Interviewer: The target is a DUF4926 domain-containing protein from Microcystis: MQTVQLFQQVKLCGDVPDTIFKKGDQGTIVEYLPPNEQQSEAGYLLEMFDNNETLDVIAVPISWITSIN

The starting antibody Fv, numbered sequentially along each chain, is: VH: EVQLQQSGAELVKPGASVKLSCTASGFSIKKSLIHWVKQRPEQGLEWIGRIDPGDGETKYDPKFQGKATITADTSSNAAYLQLSSLTSEDTAVYFCARRRYTASYWGQGTLVTVSS VL: DIVLTQSPASLAVSLGQRATISCRASESVFLIILDSLHWYQQKPGQPPKLLIYRASKLASGIPTRFSGSGSRTDFTLTINPVEADDVATYYCQQSNLDYYAFGGGTKLEIK

Here is the predicted structure of the unmutated complex.
Amino acid sequence: MQTVQLFQQVKLCGDVPDTIFKKGDQGTIVEYLPPNEQQSEAGYLLEMFDNNETLDVIAVPISWITSIN
Amino acid sequence: EVQLQQSGAELVKPGASVKLSCTASGFSIKKSLIHWVKQRPEQGLEWIGRIDPGDGETKYDPKFQGKATITADTSSNAAYLQLSSLTSEDTAVYFCARRRYTASYWGQGTLVTVSS
Amino acid sequence: DIVLTQSPASLAVSLGQRATISCRASESVFLIILDSLHWYQQKPGQPPKLLIYRASKLASGIPTRFSGSGSRTDFTLTINPVEADDVATYYCQQSNLDYYAFGGGTKLEIK
């Protein structure tokens, strides 16, 4: 599968180390991170929100996110 | 506008305890990890630990287990570092810090001097 | 535990020349999908200030004469050209799942 749509909302499948973000927290995809020599799985930069305020931007592998039901 | 304001310098005796404060303005501390860093005179930076103020979860460098206790109070928008059983090795400046993706914010540091 | 070894411990550089500071990690600092190695500047009497994050990204408000490179265990901070305002101590720092570590620092002076 090629890159998913930028600005798609997703949720975390688990807690993200070294962040305040937990399983189920939602974010918006703002950048695709291609695989490289050290990491075969592609990733995303996610913009994480609380209400209308941006909390942080985090990088996660694609397998760490899922669709919002 | 984001600031971390630290409590004032402390002069304490060996064997005592001290509790340092770090009060946030311009953001809610429950929205980020808060770190504590030690710097002895003329020496480098040592990470002590950090807290997630939202749920109170802490992590520490093993060297500070039993020495340091990090807490937070979201109603006061503050984090705290308690140091116990003080010795001369604890004489240092102690910083609190907030880390964001592209930026970091540090308090000005609190000098703790342990002298007999 | 990851140990960060910086070299040199001190460095004297003429104005306008290039300064190069190295940081070597005892094991890879590549966490998740990004290198978790950062660079800080600290001037006397001040808290540290973030210069470079994720090995090579310039932090907000930092001049482009600062740059970072490297991956996994070997990282470099470059200052080119060196200006008088750059007199400071520079630290590399890594973050991982359980704890953070700082390098021992490199003191930069103008000769």

Designer: All structures and binding effects here are computational predictions, not measurements.

Interviewer: VH K31 forms salt bridges with target D50 and E53 and touches L55, while VH R100 hydrogen-bonds to that leucine's backbone. Good or bad for binding: VH K31I with R100T?

Designer: Neither, by prediction, so the starting design stays. VH I31 keeps target L55, and VH T100 meets target D56. The lost polar contacts seem dispensable or compensated.

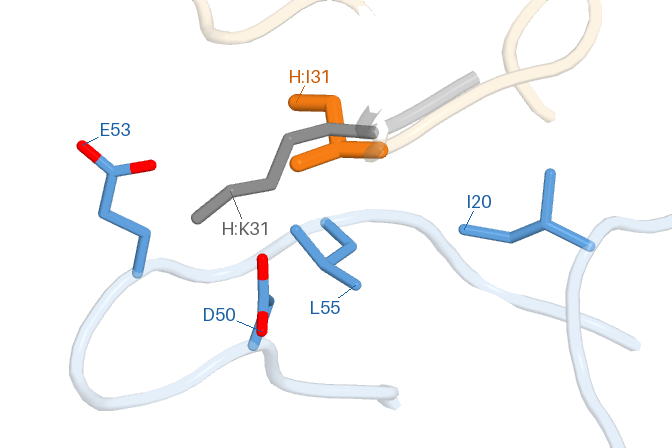
VH K31I near target D50, E53 and L55, with the old side chain gray, the new orange and target residues blue. These views use one predicted model apiece and draw its polar contacts as dashes; the text goes by what most predictions agree on, which may be fewer bonds.

Interviewer: VH E57 and VL D35 have no steady target contacts. Suppose VH E57R and VL D35E are introduced. What happens?

Designer: Probably little change, and neither is kept. VH R57 pairs with target D15 but approaches the positive K22, perhaps cancelling the benefit. VL E35 only grazes target Q38.

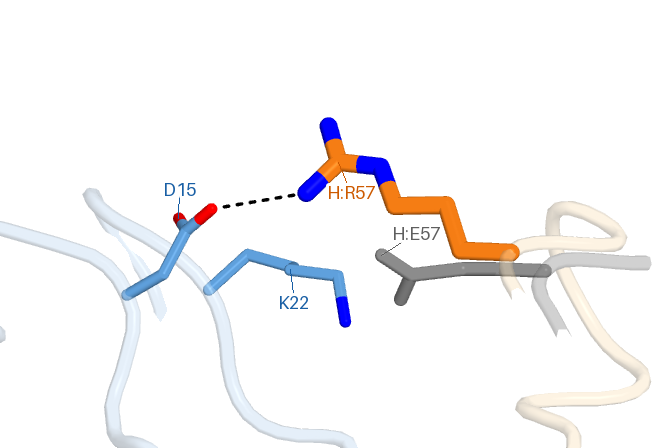
VH E57R beside target D15 and K22.

Interviewer: VL I33 rests against target L33, Q39, G43, A59 and V60, and VL Y100 hydrogen-bonds to target D18. Are VL I33L and Y100K a gain or a loss?

Designer: A predicted gain, making this the best design so far. VL L33 shifts toward target A42, and VL K100 forms a salt bridge with target D18. Charge pairing plausibly helps, though either mutation could be responsible.

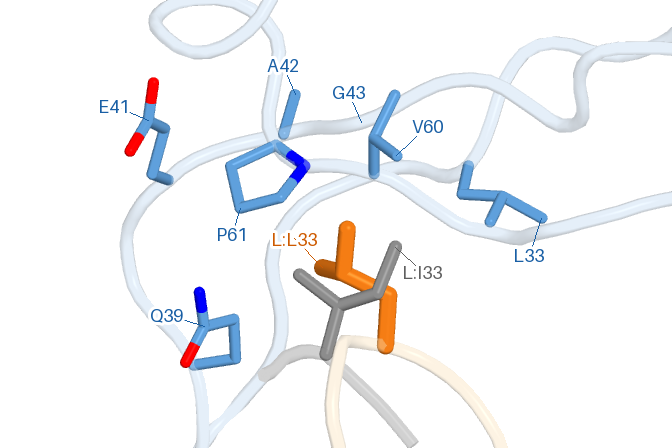
VL I33L among target L33, Q39, A42, G43 and V60.

Interviewer: VH K31 now contacts target D50 and L55, and VL K100 pairs with target D18. Do VH K31M and VL K100F leave binding intact?

Designer: No, predicted binding falls sharply, with no reliable pose to inspect. An earlier variant tolerated a hydrophobic VH 31, so I suspect the phenylalanine: unlike tyrosine or lysine, it offers target D18 no polar partner.

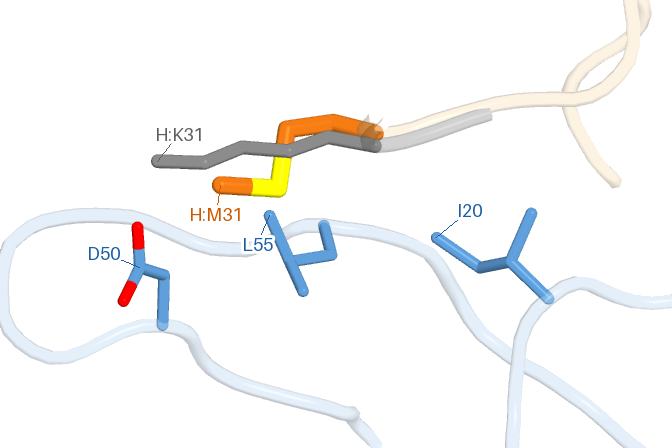
VH K31M with target I20, D50 and L55.

Interviewer: VH R50 also pairs with target D18, which VL N96 brushes. True or false: VH R50E with VL N96I changes binding very little.

Designer: False; modelled binding deteriorates. VH E50 puts a negative charge beside that aspartate, probably turning attraction into repulsion. VL I96 makes no lasting contact.

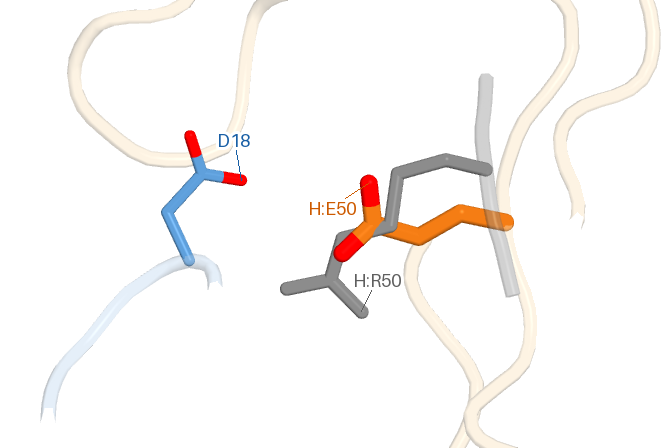
VH R50E beside target D18.

Interviewer: VL S28 skims target Q38, and VL L33 lies against target L33, Q39, A42 and G43. If the best design so far acquires VL S28N and L33P, which way does binding move?

Designer: Downward, most likely. VL N28 hydrogen-bonds to target Q38, but VL P33 loses target A42 and G43. Proline may fill this site poorly or distort CDR-L1.

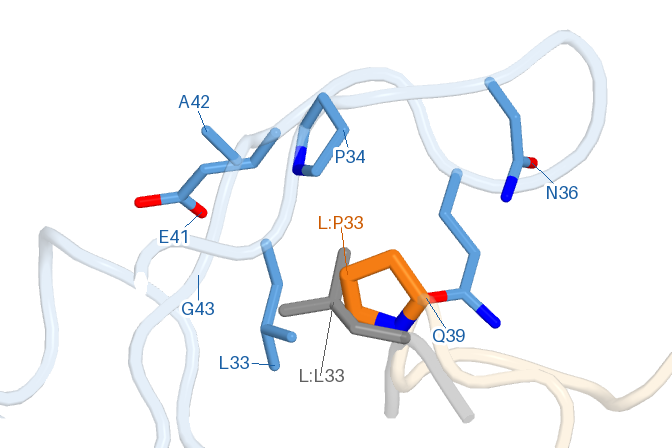
VL L33P with target L33, Q39, A42 and G43.

Interviewer: VH S32 grazes target I20, while VH R100 currently engages target E53 and the T54 backbone. Good or bad: VH S32R with R100K?

Designer: Bad, by prediction. VH R32 reaches the target L55 backbone, but VH K100 loses both polar contacts. Since threonine was tolerated there, the bulky arginine at VH 32 may share the blame.

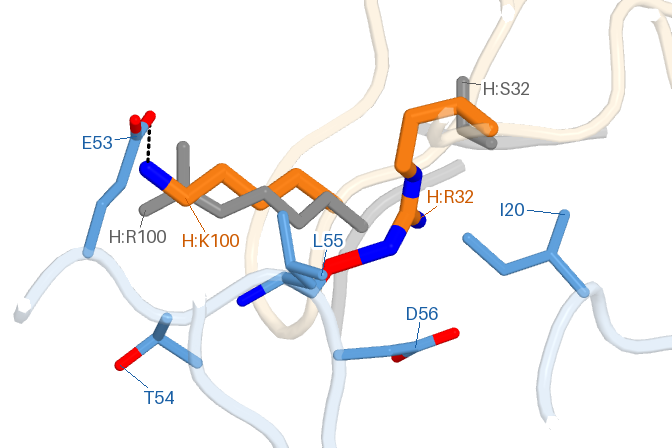
VH S32R and R100K near target I20, E53, T54 and L55.

Interviewer: VH D52 touches target I20 and pairs with K22; VL L97 rests on target P17. What would VH D52Y and VL L97I do?

Designer: Binding would probably weaken drastically, and no dependable pose emerges. Replacing a charge partner with a bulky ring looks more disruptive than exchanging leucine for its isomer, but that is inference.

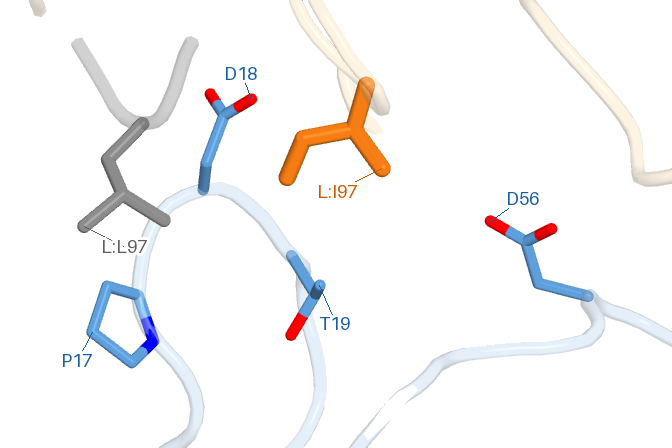
VL L97I, overlaid on the earlier design's pose, near target P17 and D18.

Interviewer: VH A103 has no steady target contact, and VL L97 still sits on target P17. Gain or loss: VH A103D with VL L97I?

Designer: A computed gain, and both carry forward. VL I97 touches target P17 and D18. VH D103 stays off the target but might influence CDR-H3, where VH Y101 regains target L45. This also points to VH D52Y as the previous variant's problem.

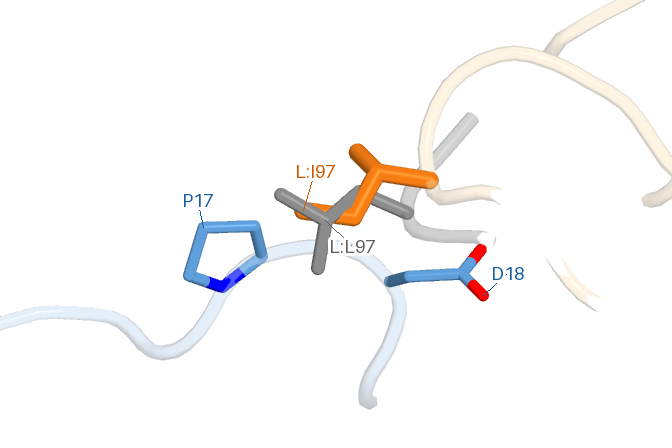
VL L97I against target P17 and D18.

Interviewer: VH S32 lightly touches target I20, and VL L34 meets target L33. Does binding survive VH S32P and VL L34I?

Designer: It is predicted to suffer. VH P32 still grazes target I20, and VL I34 adds target A59, so the contacts don't explain it. Proline might strain CDR-H1.

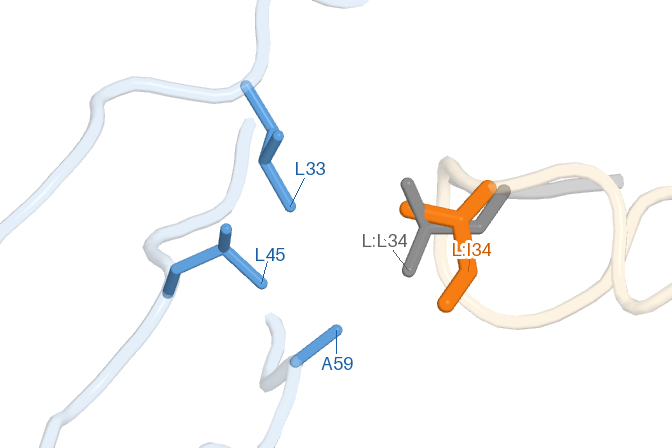
VL L34I near target L33, L45 and A59.

Interviewer: VH L33 covers target D18, T19 and I20, and VH D52 pairs with target K22. VL L34 touches target L33, and VL I97 target P17 and D18. True or false: VH L33M and D52R with VL L34F and I97T change little.

Designer: False; predicted binding declines. VH R52 hydrogen-bonds to the target T19 backbone but faces K22, a likely repulsion. VH M33 loses target T19, VL F34 moves to target A59, and VL T97 disengages, so no single cause stands out.

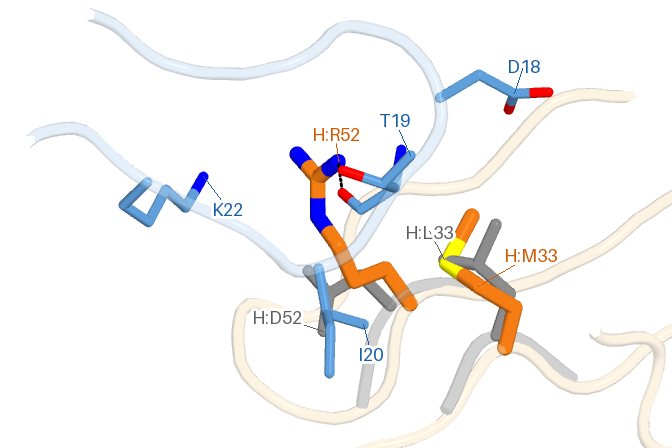
VH L33M and D52R near target D18, T19, I20 and K22.

Interviewer: VH R50 forms a salt bridge with target D18, and VH D55 with target K22. Where does binding go with VH R50L and D55N?

Designer: Most likely down. Both neutral replacements make only faint contact with those partners, suggesting that at least one charge pair matters.

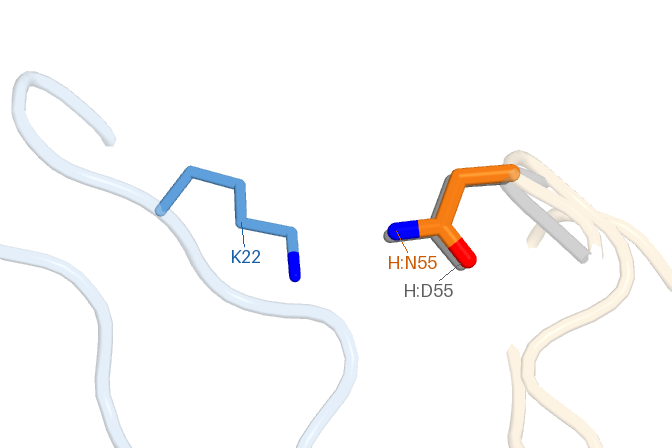
VH D55N beside target K22.

Interviewer: VH L33 lies on target D18, T19 and I20; VL L33 on target L33, Q39, A42 and G43. Good or bad: VH L33I with VL L33A?

Designer: Bad, the predictions say. VH I33 loses target D18, and VL A33 scarcely reaches target L33 and Q39. Alanine is probably too small for this site.

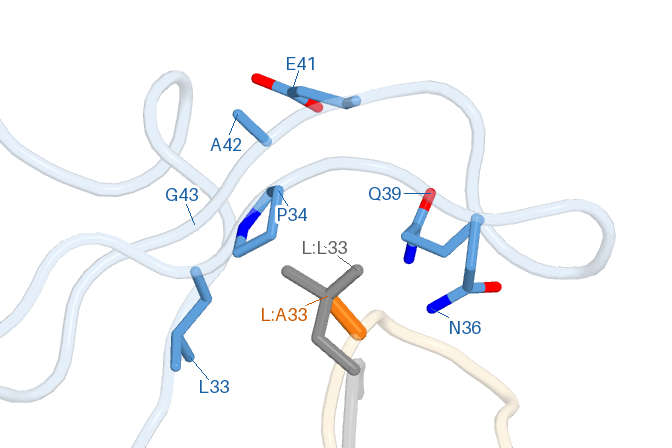
VL L33A with target L33, Q39, A42 and G43.

Interviewer: VH K30 brushes target I20, VH K31 contacts target D50 and L55, VH T102 has no steady partner, and VL F30 touches target N36 and Q38. Suppose we introduce VH K30R, K31F and T102D with VL F30L?

Designer: Binding would likely improve, and all four are kept. VH F31 spans target I20, D50 and L55, while VL L30 meets target Q38 and Q39. VH R30 and D102 add no contacts. The ring's hydrophobic coverage may outweigh the lost salt bridge, though its contribution isn't isolated.

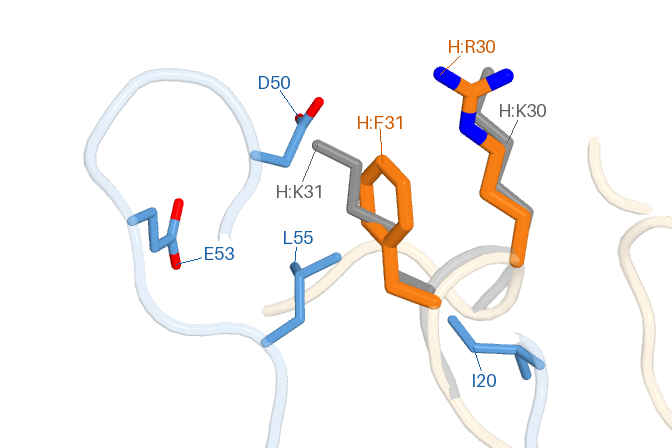
VH K31F and K30R near target I20, D50 and L55.

Interviewer: VL L31 grazes target Q39, and VL I97 rests on target P17 and D18. Are VL L31D and I97K a gain or a loss?

Designer: Neither in the model, so both are dropped. VL D31 remains peripheral, and VL K97 only brushes target D18. Packing at VL 97 seems not to be essential.

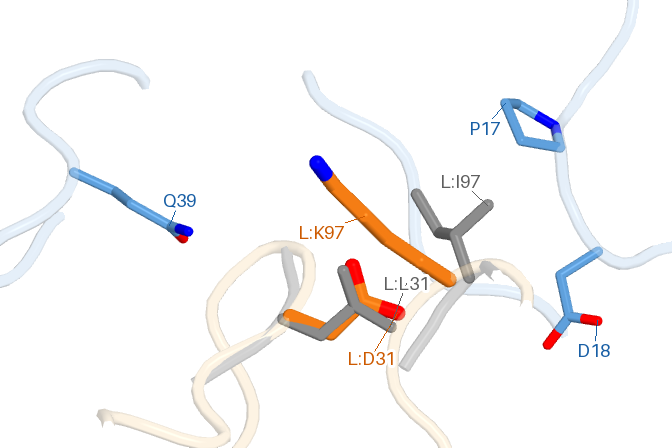
VL I97K and L31D near target P17, D18 and Q39.

Interviewer: VH R50 pairs with target D18, and VL S28 now hydrogen-bonds to target Q38. Do VH R50N and VL S28L leave binding intact?

Designer: No, they are expected to impair it. VH N50 hardly reaches target D18, and VL L28 trades the hydrogen bond for packing. Every variant replacing VH R50 fares worse, which implicates its salt bridge.

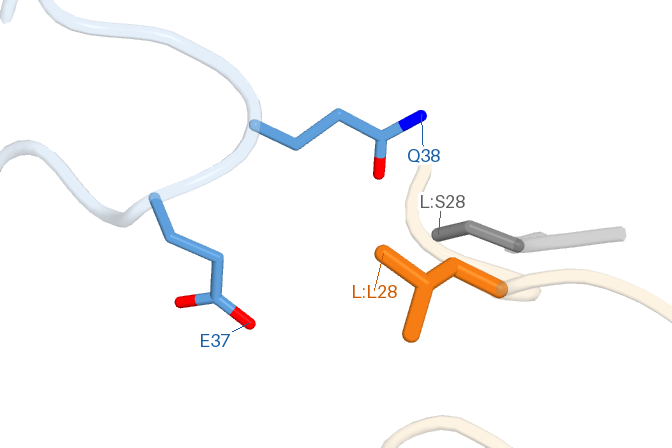
VL S28L beside target E37 and Q38.

Interviewer: Which design is best overall?

Designer: It carries VH K30R, K31F, T102D and A103D with VL F30L, I33L, L97I and Y100K, and is predicted to bind far better than the start: VH: EVQLQQSGAELVKPGASVKLSCTASGFSIRFSLIHWVKQRPEQGLEWIGRIDPGDGETKYDPKFQGKATITADTSSNAAYLQLSSLTSEDTAVYFCARRRYDDSYWGQGTLVTVSS VL: DIVLTQSPASLAVSLGQRATISCRASESVLLILLDSLHWYQQKPGQPPKLLIYRASKLASGIPTRFSGSGSRTDFTLTINPVEADDVATYYCQQSNIDYKAFGGGTKLEIK

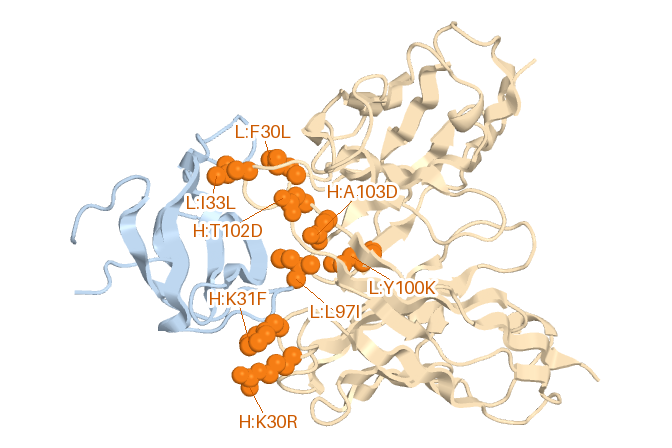
The final complex, with the target pale blue, the binder pale orange and mutated side chains as orange spheres.

Interviewer: What does this target want from a binder?

Designer: The predictions favor matched charges along one target loop: VH R50 and VL K100 for its D18, and VH D52 and D55 for its K22. They also favor hydrophobic side chains: VH F31 over target I20 and L55, VH L33 on target T19 and I20, VL I32 on target A59 through P61, and VL L33 between target L33 and A42. VH Y101 anchors the target strands at L45, D56 and V57.

Since the mutations come in groups, the cautions are inferences. Avoid neutralizing or reversing those charges, shrinking VL L33, or putting proline at VL 33 or VH 32.